Changes to an antibody Fv against a four helix bundle protein

The binder covered a helical surface of a four helix bundle protein from Bacteroidota, where acidic side chains lie among a tryptophan, lysines, and small polar and aliphatic residues. All structures and binding outcomes here are predictions, with no experimental measurement behind them.

Target sequence: MKLEELNIYKSADEISDTIWSIVETWDYYKKDTLGKQLVRAADSISANIAEGYGRFFFKENRNFCSYSRGSLLETKNWLGKAFRRKMISNETYNSLIADLDSLHKSLNGYIKYIKQQASDKKPSKPIS

Starting Fv: VH: QVQLVQSGAEVKKPGASVKVSCKASGYNFSRRELHWVRQAPGQGLEWMGRIIILINDKKYAPRLQDRVTMTRDTSTSTVYMELSSLRSEDTAVYYCARFRSRSGIDYWGQGTTVTVSS VL: DVVMTQSPLSLPVTLGQPASISCKSSQSLLNIFGENLLHWFQQRPGQSPRRLIYKASNRSSGVPDRFSGSGSGTDFTLKISRVEAEDVGVYYCMQSVQQRGTFGQGTRLEIK

Structure prediction before any mutation:
């Protein structure tokens, strides 16, 4: 399966694009402070999924997926601050949080799947 | 597969209004921007404006902002562009286009010919 | 408003020869992450435009590698290493800074 076909990657990528579009509507001060942090955290969700997917060993893939989960939670943190500082509407905040919560569940399922794959394999790397 | 299907050709008289639709499919409608671009016969591309679907945020070209309105209907995944007080120079092909925030326009509608003649 | 200026506006080229199109903006197209929000489109006769290059230098899927983009800030270039007959058409640069678009005037590429 190609990376672009992986549902968690597709969802993370689309969420980060949406967040980018929103941040681009902000004035310079908001972009340069909270905007930078929010975009970096959101981009890291898909970037870490991609990095792990490119790793040959299941343990490495799982580690990067755990970093992705951390970035997902950080994205929720920055969205919460944006909402409390009146930078996004209640409707926009709830929509993005719902998307991230759905992605979080899918990412947990994928991490569990990788963990099972690692425990079913004898060697930690292929025998050539 | 991404598709942007626009409403059919229109013939209008000066002073009238036109409303062109663009129905999106094959992707999550709320996660992208839609832009409108027109092209008069023999002329270049003119950016008209864009709408960020999720937040209903609109920006229009300054030359058109007093005459153009963009709206969305999320239940039908459709964006509308309405241009009022039509003039002969508004004769053009009108394109809707999907915009990815960092990558520009990646899909174009088929175009809608609007002819303004007396 | 960001003004986009293309040169030349008309570009007759002999088949197999290189072509180069310049696009200049009235202000920097860099965003806060150092990405150049400048894109190149090709419009063949009778067709809708299609994207060739995004973010100054990234080739779209299905675009031949004889097309390349370069530049940063305010000065950008689209190059065709060897012009082919199917390259006839009009080429546009577009900026997308601050989620407003503007196009250059277009460059008409024709075979001599």
């Amino acid at each position: 399966m190609k990376l672009e076909e992986l549902n968690i990657y597709k969802s993370a990528d689309e969420i980060s694009d949406t967040i980018w579009s929103i941040v681009e509507t902000w004035d310079y001060y908001k972009k340069d402070t909270l905007g930078k942090q929010l975009v970096r955290a959101a981009d890291s969700i898909s970037a870490n999924i991609a990095e792990g997917y490119g790793r040959f060993f299941f343990k490495e893939n799982r580690n990067f997926c755990s970093y992705s989960r951390g970035s997902l939670l950080e994205t929720k943190n920055w969205l919460g601050k944006a909402f409390r500082r009146k930078m996004i509407s209640n409707e926009t905040y709830n929509s993005l949080i719902a998307d991230l919560d759905s992605l979080h569940k899918s990412l947990n399922g994928y991490i569990k799947y990788i963990k099972q794959q690692a425990s079913d394999k004898k060697p930690s790397k292929p025998i050539s | 597969q991404v598709q942007l299907v626009q409403s059919g050709a229109e013939v209008k008289k000066p002073g009238a209004s036109v409303k062109v639709s663009c129905k999106a499919s094959g992707y999550n409608f709320s996660r992208r921007e839609l832009h409108w671009v027109r092209q008069a016969p023999g002329q270049g591309l003119e950016w008209m404006g864009r709408i960020i679907i999720l937040i209903n945020d609109k920006k229009y070209a300054p030359r058109l902002q007093d005459r153009v309105t963009m709206t969305r209907d999320t239940s039908t995944s459709t964006v509308y562009m309405e241009l009022s007080s039509l003039r002969s120079e508004d004769t053009a092909v009108y394109y809707c286009a999907r915009f990815r925030s960092r990558s520009g326009i990646d899909y174009w509608g088929q175009g809608t010919t609007v002819t303004v003649s007396s | 408003d960001v003004v986009m200026t293309q040169s030349p506006l008309s570009l007759p080229v002999t088949l197999g020869q290189p072509a180069s199109i310049s696009c200049k903006s009235s202000q920097s197209l860099l965003n806060i992450f150092g990405e150049n929000l400048l894109h190149w489109f090709q419009q063949r006769p009778g067709q809708s435009p299609r994207r060739l290059i995004y973010k100054a230098s990234n080739r779209s899927s299905g675009v031949p590698d004889r097309f390349s983009g370069s530049g940063s800030g305010t000065d950008f270039t689209l190059k065709i290493s060897r012009v082919e007959a199917e390259d006839v058409g009009v080429y546009y640069c577009m900026q997308s800074v601050q989620q407003r678009g503007t196009f250059g005037q277009g460059t008409r590429l024709e075979i001599k």

Binder residues carry H: (heavy chain) or L: (light chain), target residues have no prefix, and numbering is sequential along each chain. Each round changed the parent, the best design up to that point, and was compared with it.

Round 1. H:N28G removed a CDR-H1 side chain that only grazed E14. Following this change, the target was predicted to be bound about as well as by the parent, which was kept. The glycine made no lasting contact, and the asparagine had probably contributed little.

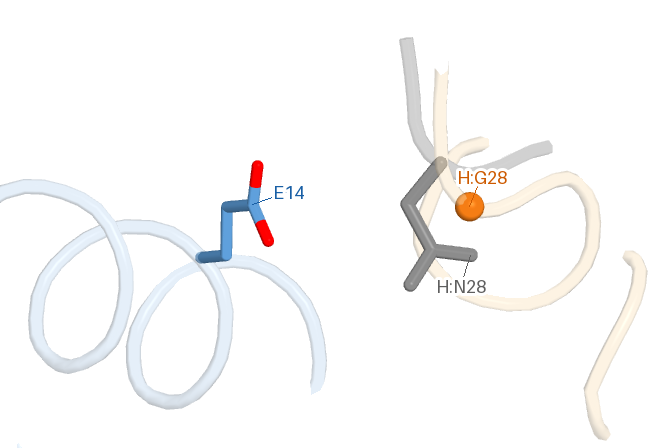
H:N28G near E14, with the old side chain gray, the new one orange and target residues blue. Only one of the repeated predictions is pictured each time, with dashes for its possible hydrogen bonds; the text follows the consensus of the predictions, so the two can differ.

Round 2. H:E33N/H:I55W replaced a CDR-H1 glutamate hydrogen-bonded to S21 and a CDR-H2 isoleucine resting against I22 and T92. Introducing the pair sharply lowered predicted binding. The complex could not be modelled reliably, so crowding by tryptophan and loss of the hydrogen bond remained only possible causes.

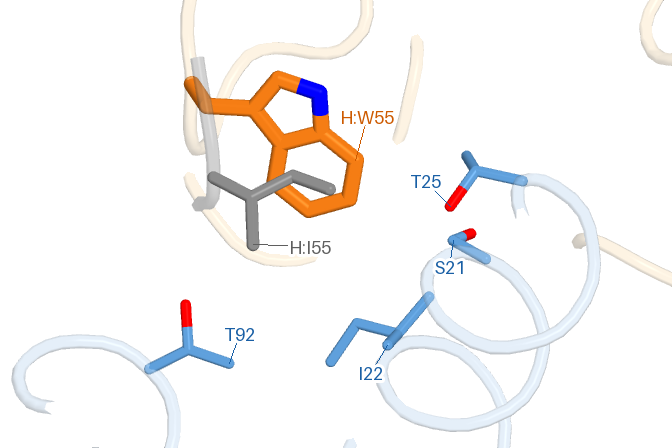
H:I55W with target residues S21, I22, T25 and T92.

Round 3. H:R50A/H:S101L changed a CDR-H2 arginine that brushed T25 and a CDR-H3 serine lying against W20 and S21. In this binder, the pair greatly reduced computed binding. No dependable binding geometry emerged. Leucine may have been too bulky for the site, but its effect could not be separated from the loss of the arginine.

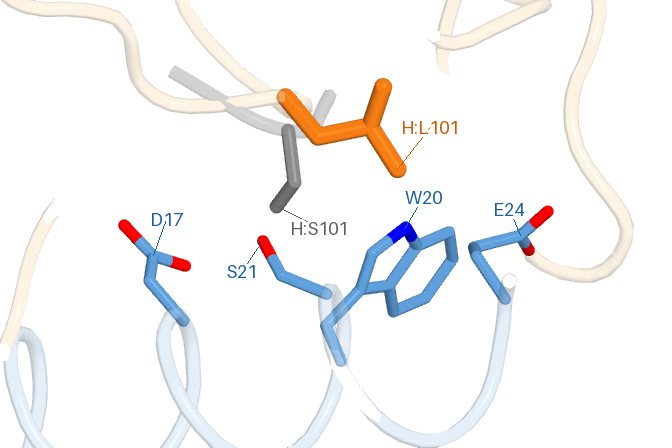
H:S101L with target residues D17, W20, S21 and E24.

Round 4. H:F99R replaced a CDR-H3 phenylalanine that had no stable contact with the target. The mutant looked like a large improvement in the predictions and became the parent. The arginine formed a salt bridge with E24, and this new charge pairing probably explained the gain. Elsewhere, H:R31 traded its salt bridge with E14 for a hydrogen bond to S95, while H:L54 lost contact with L96 and L:F33 with K36.

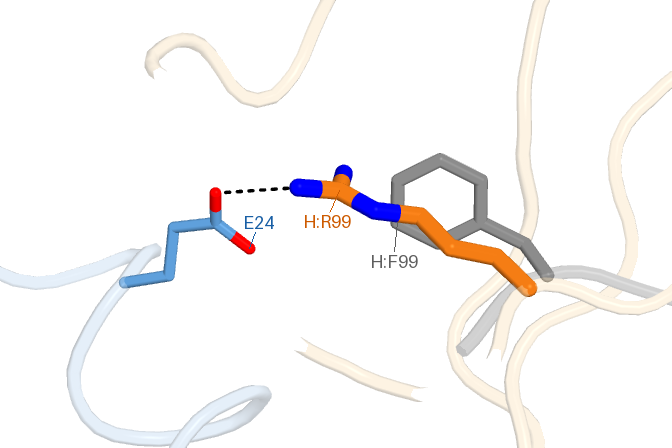
H:F99R with target residue E24.

Round 5. H:S103R/L:I32M changed a CDR-H3 serine without a steady partner and a CDR-L1 isoleucine that leaned on K36. Relative to the parent, the pair strengthened the modelled association and was carried forward. H:R103 formed a salt bridge with D13, L:M32 stayed against K36, and L:F33 regained its contact with that lysine. Either the added charge or the adjusted packing could have helped.

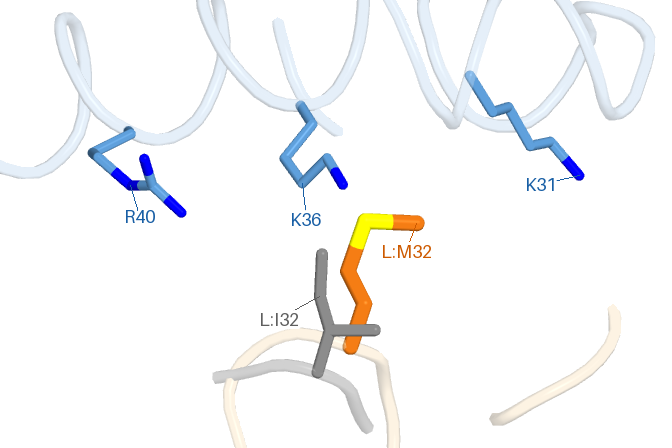
L:I32M with target residues K31, K36 and R40.

Round 6. H:R102P replaced a CDR-H3 arginine that lay against W20 and formed a salt bridge with D43. After this change, the target was expected to be bound less well than by the parent. Proline still touched W20 but could not pair with D43, the likely cost. H:R32 and H:S101 also stopped packing against D17.

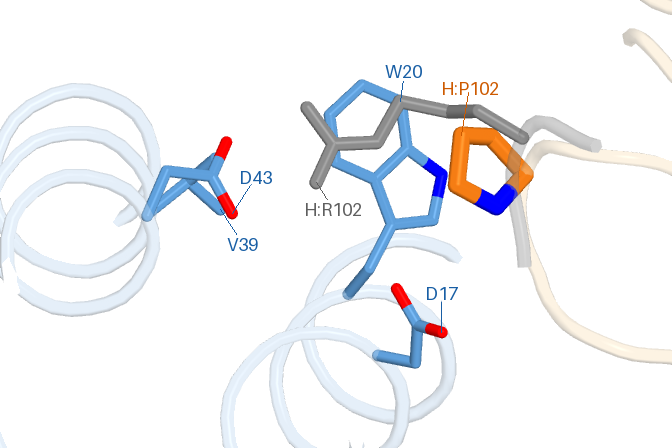
H:R102P with target residues D17, W20, V39 and D43.

Round 7. H:R32G/H:I55V removed a CDR-H1 arginine that both packed and paired with D17, and shortened the isoleucine at I22 and T92. Introducing them lowered predicted binding. Valine kept the isoleucine's partners, and the glycine backbone hydrogen-bonded to T18. The lost salt bridge with D17 seemed the likelier cause, although neighbouring contacts shifted too.

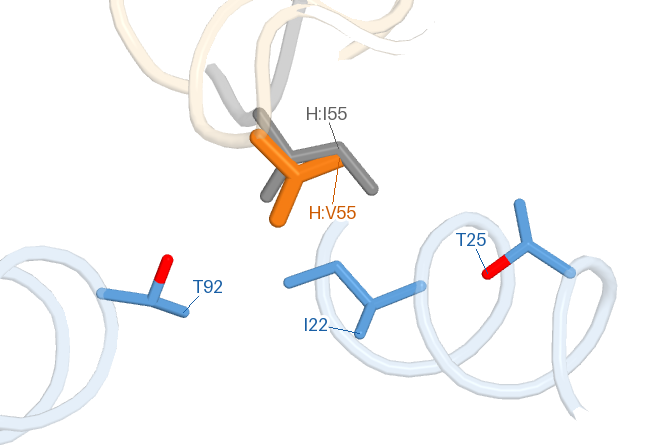
H:I55V with target residues I22, T25 and T92.

Round 8. L:S96G/L:G101F changed two CDR-L3 residues, a serine that skimmed E24 and a glycine with no persistent target contact. In this binder, the pair boosted computed binding, and both changes passed into the parent. Neither position gained a contact, and L:Q99 lost its packing against T25, so the contacts did not explain the gain.

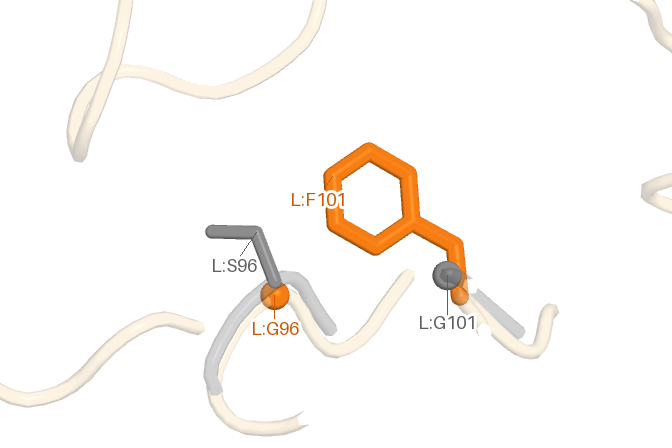
L:S96G/L:G101F, with no target residue near enough to be drawn.

Round 9. H:D57L/H:S101D replaced a CDR-H2 aspartate at the edge of T25 and the CDR-H3 serine, which now sat against D17. The mutant looked like a large step backward in predicted binding. Leucine settled against T25, while H:D101 met W20 and D17, bringing like charges together. Repulsion from D17 was a plausible cause, though the aspartate was not tested alone.

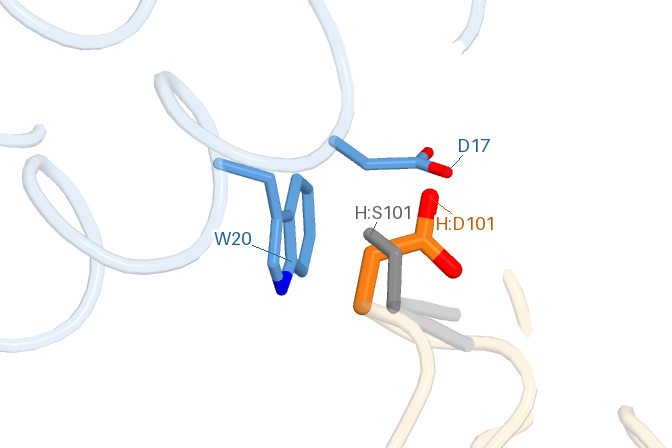
H:S101D with target residues D17 and W20.

Round 10. H:R99E/H:R100K changed adjacent CDR-H3 arginines, the first salt-bridged to E24 and the second to D13 and D17. Compared with the parent, the pair weakened the modelled association. Glutamate held no steady contact, and lysine only just reached D13 and D17. The lost salt bridges probably explained the decline, and retaining a positive charge at H:100 had not preserved its pairing here.

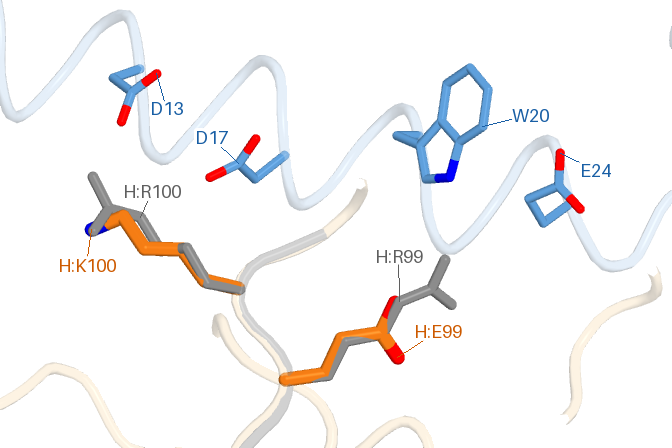
H:R99E/H:R100K with target residues D13, D17, W20 and E24.

Round 11. H:R99H/H:R102L replaced the arginine paired with E24 and the one engaging W20 and D43. Following these changes, the target was predicted to be bound far worse than by the parent. The binder could not be placed with confidence. Neither replacement carries a dependable positive charge, so the acidic residues had presumably lost their partners.

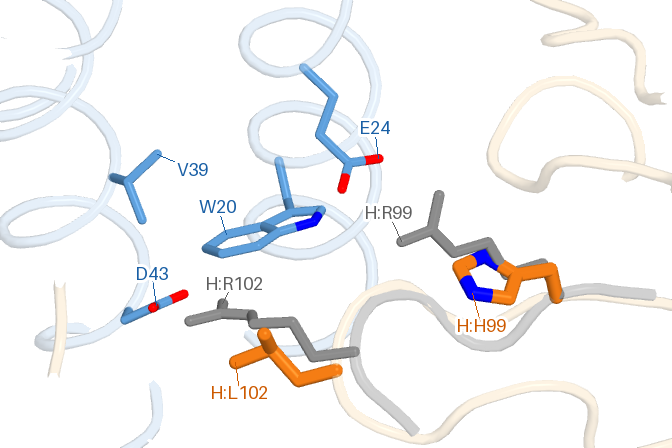
H:R99H/H:R102L with target residues W20, E24, V39 and D43.

Round 12. H:R102F put an aromatic ring in place of the arginine at W20 and D43. Introducing it lowered predicted binding steeply. Phenylalanine lay against W20, but the D43 salt bridge disappeared, as did the bridge from H:R100 to D17 and the contact of L:F33 with W20. Nonpolar packing apparently could not replace the charge.

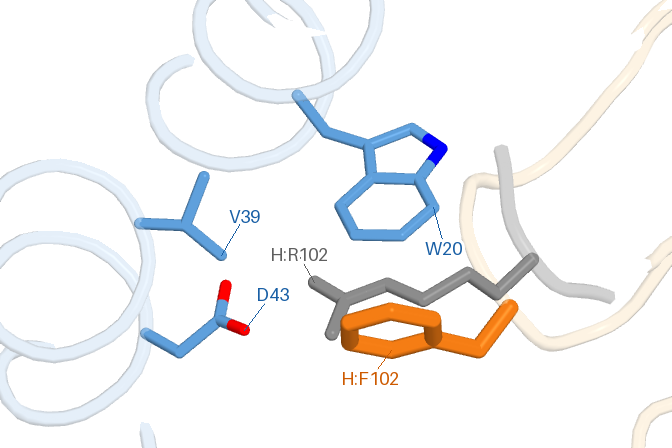
H:R102F with target residues W20, V39 and D43.

Round 13. H:R50T/H:S101K changed the arginine that brushed T25 and the serine against D17. In this binder, the pair greatly reduced computed binding. Threonine had no stable partner, whereas lysine hydrogen-bonded with S16 and D17, packed against D17 and W20, and paired with D43. These gains did not explain the result. The long side chain may have disturbed H:R100, which lost its bridge to D17, but as in round 3, removing H:R50 could also have mattered.

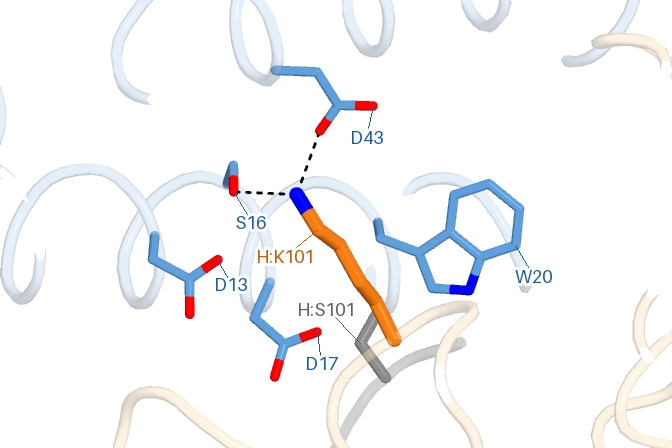
H:S101K with target residues D13, S16, D17, W20 and D43.

Round 14. H:E33L/L:M32W replaced a glutamate that packed and hydrogen-bonded with S21, close to the like charge of E24, and a methionine lying along K31 and K36. The mutant looked like a step backward in the predictions. Leucine touched S21 without the hydrogen bond, and tryptophan kept only K36. Either loss may have outweighed any relief of repulsion.

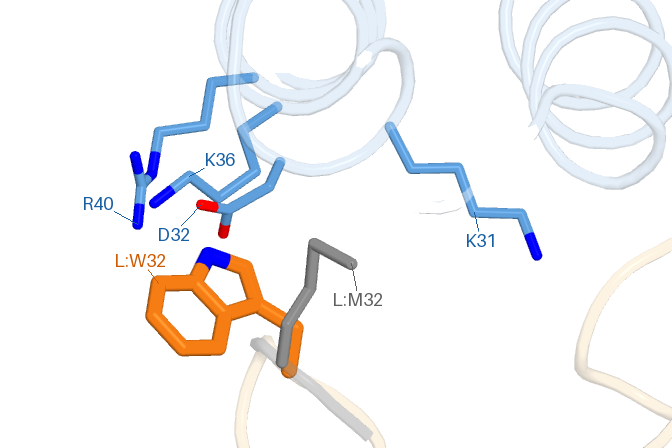
L:M32W with target residues K31, D32, K36 and R40.

Round 15. H:R31T/L:Q99Y changed a CDR-H1 arginine that touched E14, hydrogen-bonded to T18 and S95 and paired with D99, and a CDR-L3 glutamine resting on E24. Relative to the parent, the modelled association weakened. Threonine kept the E14 contact and the backbone bond to T18 but lost S95 and D99, and tyrosine merely grazed E24. Threonine's short, uncharged side chain and the looser packing at E24 may both have contributed.

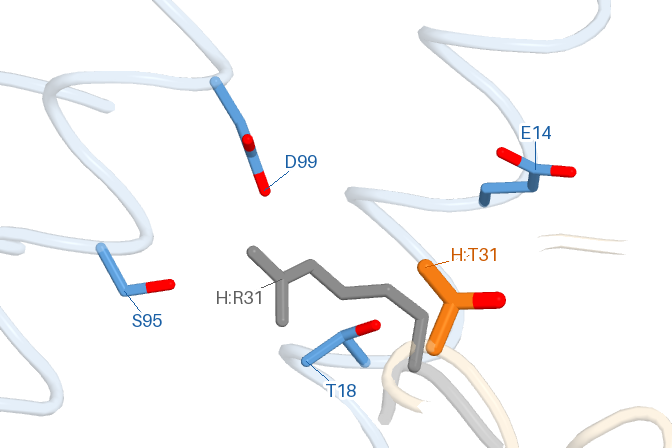
H:R31T with target residues E14, T18, S95 and D99.

Round 16. H:D57N/H:R102H replaced the aspartate bordering T25 and the arginine at W20 and D43. With these changes, the target was expected to be bound less well than by the parent. Asparagine remained marginal at T25, while histidine kept W20 but lost D43, and H:R100 no longer paired with D17. The missing charge at H:102 was again the likely reason.

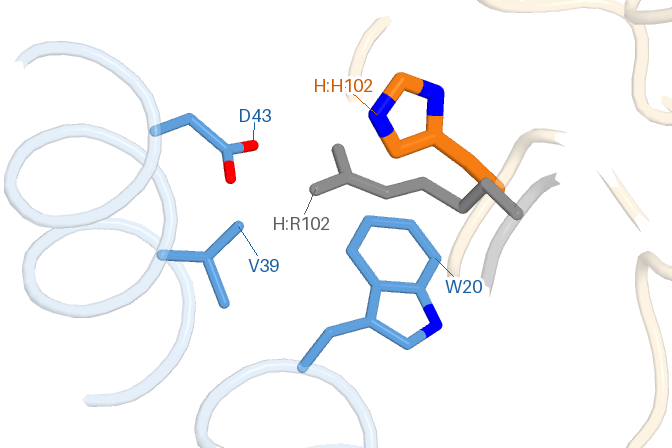
H:R102H with target residues W20, V39 and D43.

Round 17. H:R102M/L:N31W changed the same arginine and a CDR-L1 asparagine in faint contact with W20. Introducing the pair lowered predicted binding by a large margin. Both new side chains lay against W20, but L:F33 lost its contact there and the D43 salt bridge was gone. New hydrophobic contact again seemed a poor substitute for charge pairing.

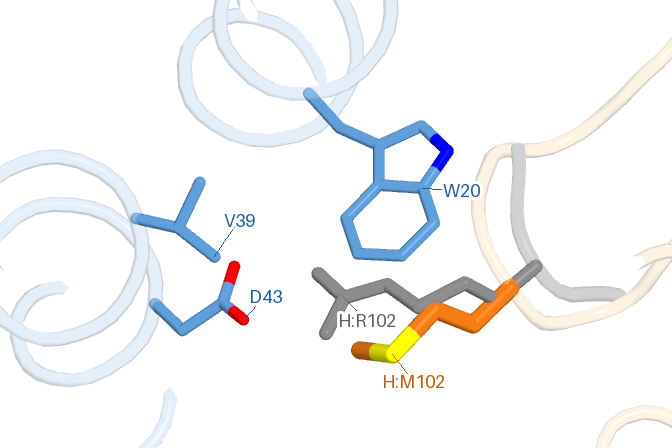
H:R102M with target residues W20, V39 and D43.

The best design was the parent established in round 8, carrying H:F99R/H:S103R/L:I32M/L:S96G/L:G101F. It was predicted to bind far better than the starting Fv, and its interface was modelled with confidence.

Final Fv: VH: QVQLVQSGAEVKKPGASVKVSCKASGYNFSRRELHWVRQAPGQGLEWMGRIIILINDKKYAPRLQDRVTMTRDTSTSTVYMELSSLRSEDTAVYYCARRRSRRGIDYWGQGTTVTVSS VL: DVVMTQSPLSLPVTLGQPASISCKSSQSLLNMFGENLLHWFQQRPGQSPRRLIYKASNRSSGVPDRFSGSGSGTDFTLKISRVEAEDVGVYYCMQGVQQRFTFGQGTRLEIK

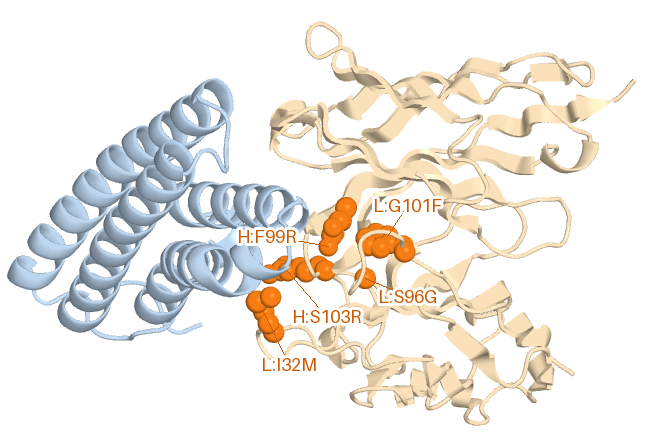
The whole final complex, with the target pale blue, the binder pale orange and side chains that differ from the start as orange spheres.

Against this target, the predictions favored heavy-chain arginines facing the acidic residues. Single changes gave the clearest support to H:R99 at E24 and to H:R102, which combined packing against W20 with a salt bridge to D43. Paired changes suggested keeping H:R100 at D13 and D17, H:R32 at D17 and H:R31 at D99. H:R103 was less certain, since it arrived with another change and its D13 bridge was not among the main final contacts.

Around these charges, the favored design kept a small serine at H:101, a hydrogen-bonding side chain at H:33 for S21, and aliphatic H:I52 against S21 and H:I55 against I22 and T92. The light chain supplied flexible L:M32 along K31 and K36, aromatic L:F33 against W20 and V39, and polar L:Q99 against E24, while L:S96G/L:G101F helped as a pair for unexplained reasons. The predictions argued against trading the salt-bridging arginines for neutral or acidic residues. More tentatively, because each came with a second change, they also disfavored larger or charged residues at H:101 and tryptophan at H:55, L:31 or L:32.